The target was a protein from Actinomycetes annotated as 50S ribosomal protein L22.

Target sequence: MTTLAVLETLASQTRVTVADARAALARVRGLSVVDAVAKLRLGPGRTCEPVARVLDQALANAARAGLSPGQLIVAGGSATPAEPIVRVRRKAHGKADWISSETADVRVELQPAGAYEAAAVPVPVEAADEPALDSAPADARSVPVREALYDVLDPDLGVNVVDLGFVRGVTVDEHDIATLTMTLTSPACPLTGIMEDQIRTALLEDPGIVADFRVVWVWSPSWRPSDISDDGREQLRAIGFSTL

Starting binder, 65 residues: PSPYEREMARLLRRAERYFRIFEREFAKAKTEEEYRRIRRFVRIFIRIIIRKMRKILRRMRRAAQ

Backbone model:
């Protein structure tokens, strides 16, 4: 009987939803921990910086135990609800908005590669829950449209929707009709009408870029703070957000 | 760097990435119709970028006055 060596790392009150943490752990189960960190930070697919940081701590714990990173597999993990973090956001003219951030207690398990294979049959990773909506332009037709979306601003933050990670896809058909696949922080968000008005101005008015457009609002996968681009993070820091 | 200089740098970095997309699309084009369509979108994009660059430069000049 093979004795299992399991290294557990628990990160309390990680700034990630339970759903997002569980999805991230499922995406990386069975990968080497190095590959898992790369996937959660860089892709392909949906990233999850908070869980990647838990894996960084797990690697540090393994190094203290004398284990090589290349020999370790993400064998499993879990996420459970934790106390939310409530912050007051300062705006330029307003005194305060309340921001409540969901958190999770995230646990990751690392095993040496030999022990993992001996102990378990691999559980299939659900491919259908795909991160897939890469916002990069797919072809030459979508480039001017995507660039125009940099003029569409979140009215509360003053940061454009592309840098905030609200643009999930841009296609333009042979009739020059753009389809914009977009999200927001919540399906109940009242900003969709305001944003569609700005998009109309950016795409159809003087000079028009396309003949028409439509917006497809999607809520899966959920928007996450990790969807904010590096440029968006810099802009948010400039207006008072301390960490993202 | 000033807010306007940072905005210009972001714009130029995006333009560089977009021109790589145009280069890839030109490399795949096989017909004159495909070339013409790509050229049309390049022209539209350049017009947009030039307009944005002019706006940033005007703001920089006003801030320096």
């Amino acid at each position: 009987m093979t004795t299992l060596a399991v290294l557990e790392t628990l990160a309390s009150q990680t700034r990630v939803t339970v759903a997002d943490a569980r999805a991230a752990l499922a995406r990386v189960r069975g990968l080497s921990v190095v590959d898992a960190v790369a996937k959660l930070r860089l892709g392909p697919g949906r990233t999850c910086e908070p869980v990647a940081r838990v894996l960084d701590q797990a690697l540090a714990n393994a190094a203290r135990a004398g284990l090589s990173p290349g020999q370790l597999i993400v064998a499993g993990g879990s996420a459970t609800p934790a106390e939310p973090i409530v912050r007051v956001r300062r705006k330029a003219h307003g005194k305060a908005d309340w921001i409540s951030s969901e958190t999770a207690d995230v646990r990751v398990e690392l095993q040496p590669a030999g022990a993992y294979e001996a102990a378990a049959v691999p559980v299939p990773v659900e491919a259908a829950d795909e991160p897939a909506l890469d916002s990069a332009p797919a072809d030459a037709r979508s480039v001017p449209v995507r660039e125009a979306l940099y003029d569409v601003l979140d009215p509360d933050l003053g940061v454009n929707v592309v840098d905030l990670g609200f643009v999930r896809g841009v296609t333009v058909d042979e009739h020059d009709i753009a389809t914009l696949t977009m999200t927001l922080t919540s399906p109940a968000c009242p900003l969709t009408g305001i944003m569609e008005d700005q998009i109309r101005t950016a795409l159809l008015e003087d000079p028009g870029i396309v003949a028409d457009f439509r917006v497809v609002w999607v809520w899966s996968p959920s928007w996450r703070p990790s969807d904010i681009s590096d440029d968006g993070r810099e802009q948010l820091r400039a207006i008072g957000f301390s960490t993202l | 760097p000033s807010p306007y200089e940072r905005e210009m740098a972001r714009l130029l970095r995006r333009a560089e990435r977009y021109f790589r997309i145009f280069e890839r699309e030109f490399a795949k084009a096989k017909t004159e119709e495909e070339y013409r369509r790509i050229r049309r979108f390049v022209r539209i994009f350049i017009r947009i970028i030039i307009r944005k660059m002019r706006k940033i430069l005007r703001r920089m000049r006003r801030a320096a006055q």

The site centered on a target helix carrying the small nonpolar residues Ala140, Val143 and Pro144, with Pro137 and Ile209 nearby. Acidic residues ringed this patch, including Asp139, Glu147, Asp151, Asp176 and Asp231, while Arg141 supplied a positive charge. The binder covered it with two helices, the first bearing Arg14, Ile21 and Phe22, the second Phe41, Phe45 and Lys52.

All structures and effects described here came from computed models of the complex, not from measurement. Each design was made from, and compared with, the best one so far, called the template. Mutations always refer to the binder.

## Design 1: positions 25, 37 and 49

Glu25Ala, Arg37Ser and Ile49Thr together were disfavored by the calculation. In the template, Glu25 lay against the target's Asp139 and Ala140, Arg37 formed a salt bridge with Asp176, and Ile49 touched Glu147. Each replacement was smaller and may have left a gap, but the variant could not be placed reliably, so its contacts were unknown.

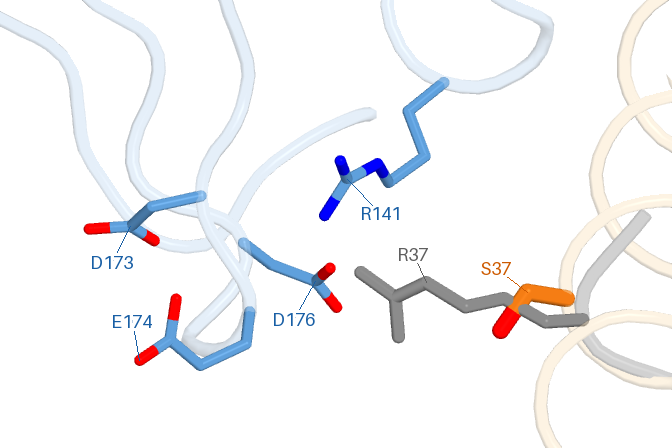
Arg37Ser overlaid on the template's pose near Arg141, Asp173 and Asp176, with the old side chain gray, the new one orange and target residues blue. Dashes in these pictures mark polar contacts in a single prediction; a bond that most other predictions lack is treated as absent in the text.

## Design 2: positions 41 and 52

With Phe41Leu and Lys52His, the binder was predicted to bind more weakly. Phe41 had covered the target's Ala140, Arg141 and Pro144, and Lys52 had paired with Glu147 and Asp151. Leucine offers less surface than an aromatic ring, and histidine is shorter than lysine and mostly uncharged. Either could explain the loss of a well-defined pose.

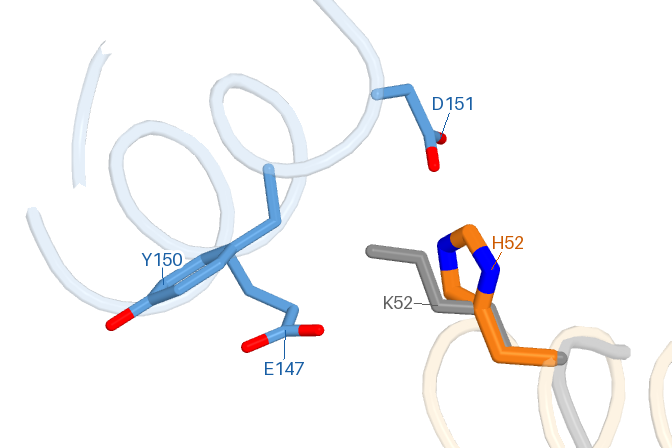
Lys52His overlaid on the template's pose beside the target's Glu147, Tyr150 and Asp151.

## Design 3: positions 14 and 18

The pair Arg14Tyr and Tyr18Trp came out behind in the prediction. Both original residues had engaged the target's Glu147, Arg14 by a salt bridge and Tyr18 by a hydrogen bond. The mutations removed that charge and hydroxyl group and added bulky rings, perhaps crowding the surface. No dependable pose emerged to confirm this.

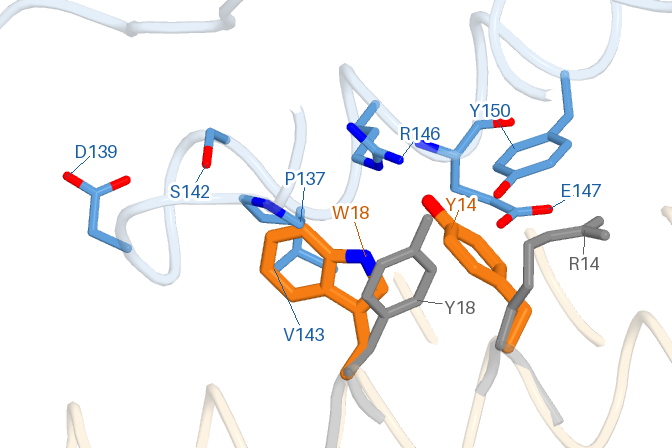
Tyr18Trp and Arg14Tyr overlaid on the template's pose near the target's Pro137, Val143, Glu147 and Tyr150.

## Design 4: positions 14 and 45

The calculation disfavored Arg14His with Phe45Leu. Histidine would be a poor substitute for an arginine that paired with the target's Glu147 and rested on Tyr150, and leucine would cover less of Val143 and Glu147 than Phe45 had. With the binder's position uncertain, both remained inferences.

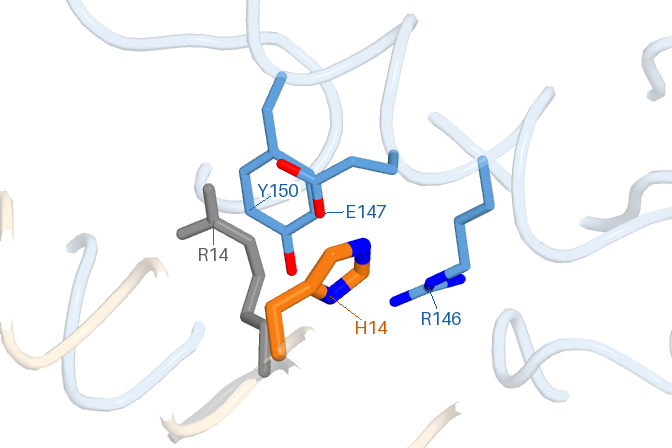
Arg14His overlaid on the template's pose beside the target's Arg146, Glu147 and Tyr150.

## Design 5: positions 18 and 42

Tyr18Asn with Val42Ala came out ahead in the prediction and became the template. Tyr18 had touched the target's Pro137, Val143 and Glu147, whereas Asn18 reached only Val143. Position 42 had no lasting contact before or after. Elsewhere, the binder's Arg37 lost its packing against Arg141 and its salt bridge with Asp176. These losses did not explain the gain, but they showed that the tyrosine and its hydrogen bond were dispensable in this model.

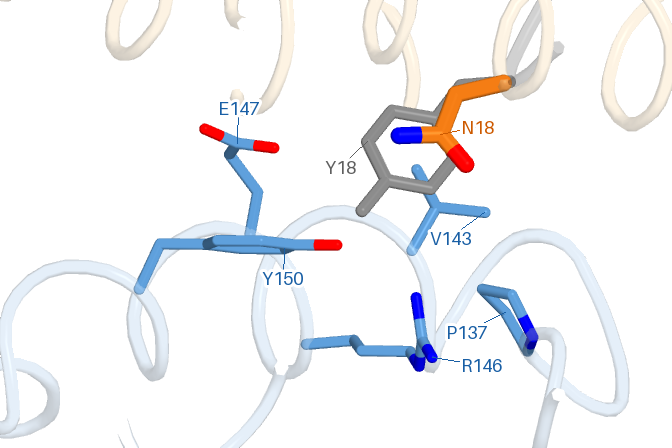
Tyr18Asn with the target's Pro137, Val143, Glu147 and Tyr150.

## Design 6: positions 11, 14 and 21

Leu11Gln, Arg14Lys and Ile21Lys were strongly disfavored by the calculation. Leu11 had only grazed the target's Glu147, but Ile21 had lain across Pro137, Asp139 and Val143, a largely nonpolar spot where a charge could be costly. Lys14 kept its charge but lacked the flat guanidinium group suited to both Glu147 and the ring of Tyr150. The variant found no settled position.

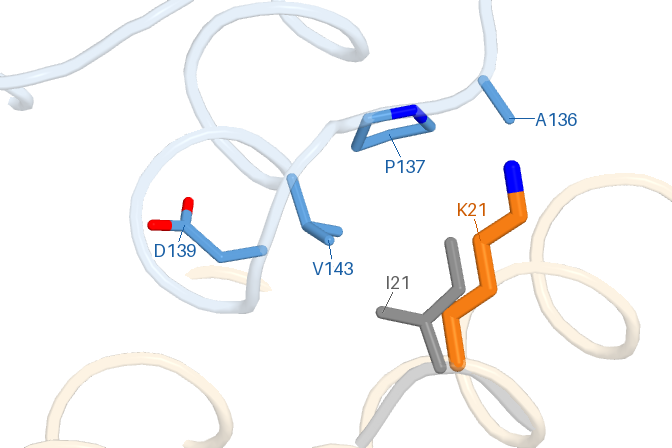
Ile21Lys overlaid on the template's pose near the target's Pro137, Asp139 and Val143.

## Design 7: positions 22 and 41

A binder carrying Phe22Leu and Phe41Asp was predicted to bind far more weakly. The two rings had met over the target's Ala140, with Phe22 extending to Val143 and Phe41 to Pro144. The pose became unreliable, plausibly because leucine shrank this cover and aspartate would have to shed water against a nonpolar surface.

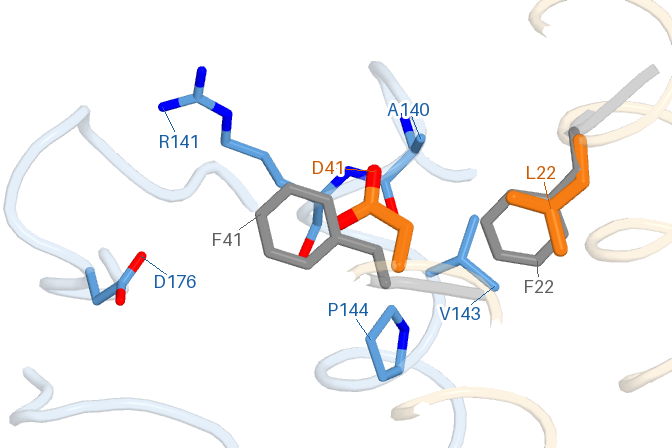
Phe41Asp and Phe22Leu overlaid on the template's pose near the target's Ala140, Arg141, Val143 and Pro144.

## Design 8: positions 36 and 41

Arg36Leu with Phe41Asp fell far behind in the prediction. Arg36 had made no regular contact with the target, so suspicion rested on position 41. An aspartate there might in principle pair with the target's Arg141, but no convincing complex appeared, suggesting that such a pairing could not replace the ring's packing.

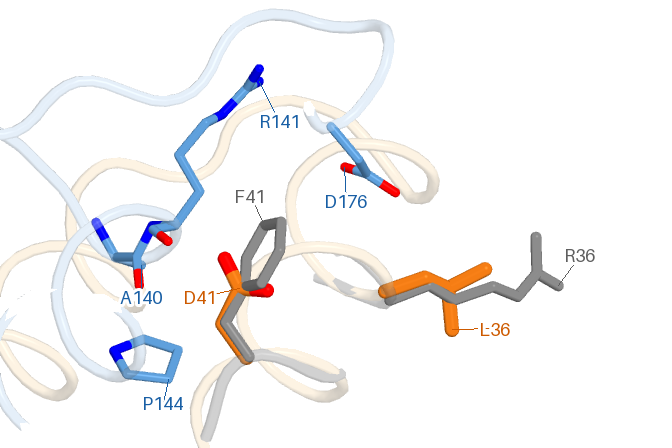
Phe41Asp and Arg36Leu overlaid on the template's pose near the target's Ala140, Arg141, Pro144 and Asp176.

## Design 9: positions 6, 14 and 38

The calculation heavily disfavored Arg6Thr, Arg14Lys and Ile38Leu, leaving the pose unresolved. Arg6 had merely brushed the target's Glu234, while Ile38 had rested on Ala140. Leucine branches differently from isoleucine and may have fitted less well. Arg14Lys recurred from design 6, again with companions that obscured its own effect.

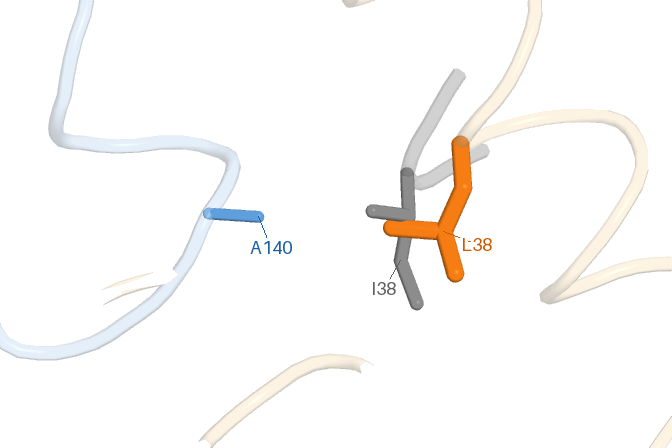
Ile38Leu overlaid on the template's pose beside the target's Ala140.

## Design 10: positions 10, 37 and 38

Much weaker binding was predicted for Arg10Lys, Arg37His and Ile38Leu. Arg10 had lain along the target's Asp231 and Gln235 and formed a salt bridge with Glu234, an arrangement lysine might not reproduce. Histidine should have eased repulsion between Arg37 and the target's Arg141, but any benefit was hidden. As in design 9, leucine at 38 accompanied an ill-defined pose.

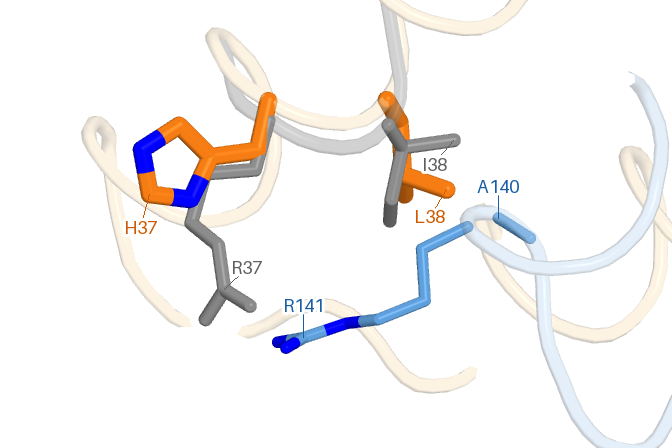
Arg37His and Ile38Leu overlaid on the template's pose near the target's Ala140 and Arg141.

## Design 11: positions 10 and 14

Arg10Tyr and Arg14Tyr came out far behind in the prediction. Tyrosine could maintain neither arginine's salt bridge, to the target's Glu234 or to Glu147. Losing both probably loosened the first helix from the acidic rim, although the model was too uncertain to show it.

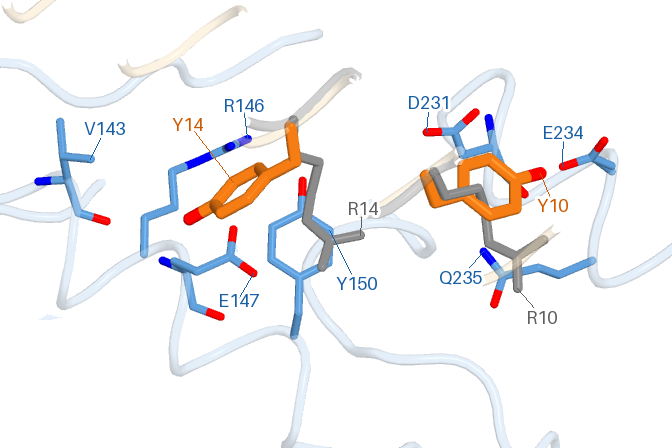
Arg10Tyr and Arg14Tyr overlaid on the template's pose near the target's Glu147, Tyr150, Asp231 and Glu234.

## Design 12: positions 25, 37 and 48

The combination of Glu25Ser, Arg37Met and Ile48Leu was strongly disfavored by the calculation and gave no trustworthy pose. Methionine removed a charge near the target's Arg141, and leucine kept a nonpolar group for Pro144 and Ile209. Serine, like alanine in design 1, may have been too short to reach Asp139 and Ala140.

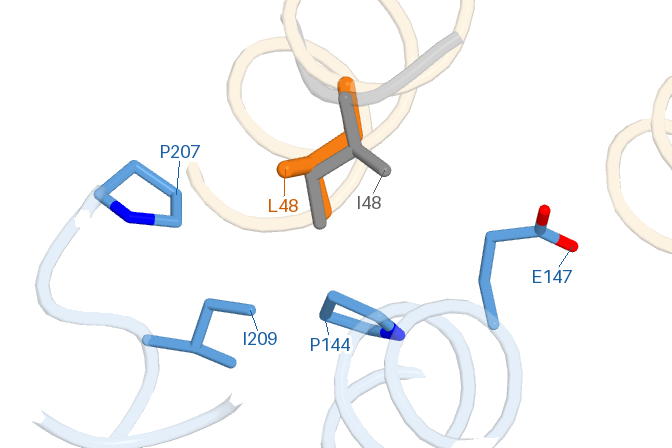
Ile48Leu overlaid on the template's pose near the target's Pro144, Pro207 and Ile209.

## Design 13: positions 28, 39 and 43

With Lys28Ala, Arg39Leu and Arg43Glu, the binder was predicted to bind far more tightly, and this design became the template. None of these positions held a steady target contact before or after. Elsewhere, the binder's Glu25 gained a hydrogen bond to the backbone of Ala140, and its Arg51 a salt bridge with Asp151. The effect was presumably indirect. Removing positive charges from such an arginine-rich binder may have reduced internal repulsion and steadied its helices, though no single mutation could be credited.

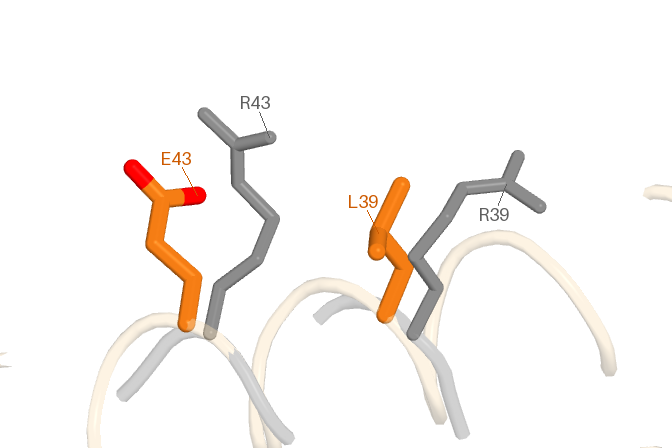
Arg43Glu and Arg39Leu, with no target residue close enough to be drawn.

## Design 14: positions 37 and 48

Arg37Gln with Ile48Leu was favored by the calculation and was carried forward as the template. Gln37 only skimmed the target's Arg141, with no charge to repel it, and Leu48 kept the packing against Pro144 and Ile209. The binder's Lys52 regained packing against Glu147, although its Arg40 now came near Arg141. Relief at position 37 could have helped, but serine, histidine and methionine had also removed that charge in disfavored designs, so companion mutations or the template evidently mattered. Ile48Leu, shared with design 12, was tolerated here.

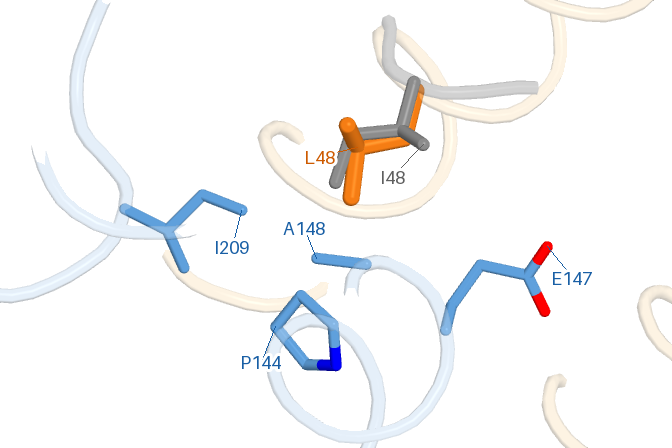
Ile48Leu with the target's Pro144, Glu147, Ala148 and Ile209.

## Design 15: positions 26 and 41

Phe26Tyr with Phe41Asp was predicted to bind much more weakly. Phe26 had no persistent target contact and gained only a hydroxyl group. The likelier cause of the uncertain pose was the exchange of the ring over the target's Ala140 and Pro144 for a carboxylate.

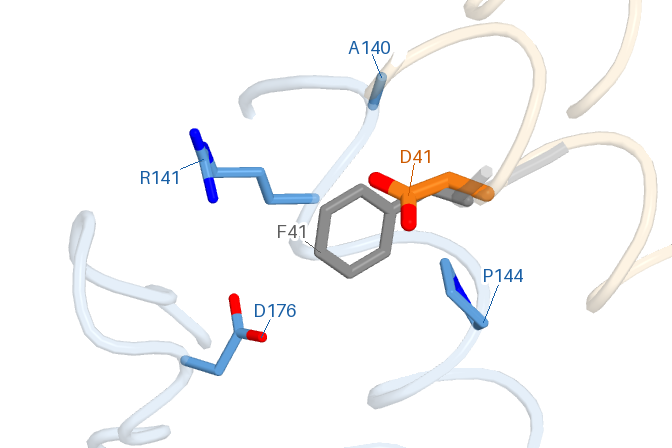
Phe41Asp overlaid on the template's pose near the target's Ala140, Arg141, Pro144 and Asp176.

## Design 16: positions 35 and 41

Tyr35Lys and Phe41Asp trailed the template by a wide margin in the prediction, without a credible pose. Tyr35 lay outside the regular contacts, while Phe41 was central to them. Although never tested alone, Phe41Asp was strongly disfavored with every partner mutation, implicating the loss of nonpolar cover over the target's Ala140 and Pro144.

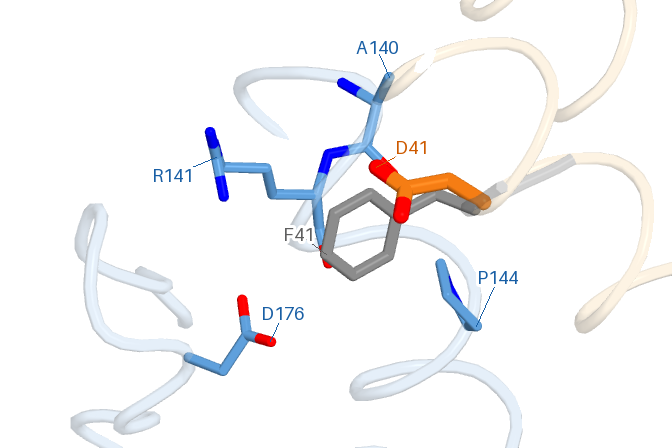
Phe41Asp overlaid on the template's pose beside the target's Ala140, Arg141 and Pro144.

## What the target wanted

Design 14 was the best overall, far ahead of the start in the prediction and with a confidently modelled interface. It carried Tyr18Asn, Lys28Ala, Arg37Gln, Arg39Leu, Val42Ala, Arg43Glu and Ile48Leu.

Final binder: PSPYEREMARLLRRAERNFRIFEREFAAAKTEEEYRQILRFAEIFIRLIIRKMRKILRRMRRAAQ

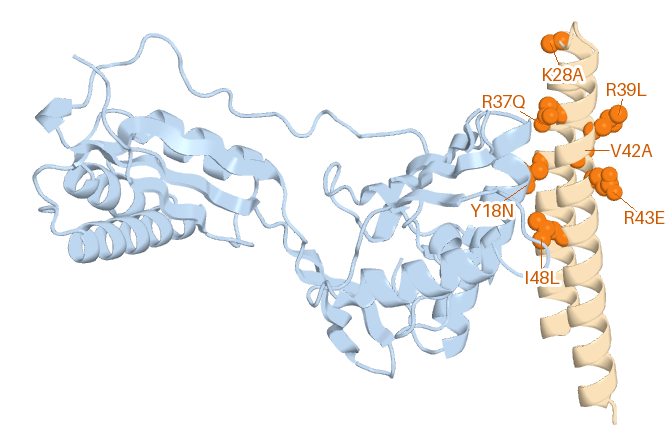
The final complex, with the target pale blue, the binder pale orange and side chains that differ from the start as orange spheres.

The predictions favored a nonpolar center. Binder residues Ile21, Phe22, Phe41 and Phe45 covered the target's Ala140, Val143 and Pro144, while Ile44 and Leu48 extended the cover to Ile209. Around this center, long basic side chains met the acidic rim: Arg10 with the target's Glu234, Arg13 with Asp231, Arg14 and Lys52 with Glu147, Arg40 with Asp176, and Arg51, in the final model, with Asp206. The binder's Glu25 reached the backbone of Ala140.

Neutral polar residues were accepted at binder positions 18 and 37, and the largest predicted gain came with less positive charge outside the interface. Since mutations were always combined, the warnings remained inferences. The predictions argued against replacing Arg10 or Arg14, even with lysine, shortening Glu25, shrinking the central phenylalanines, or putting charge on the nonpolar patch, above all an aspartate at position 41.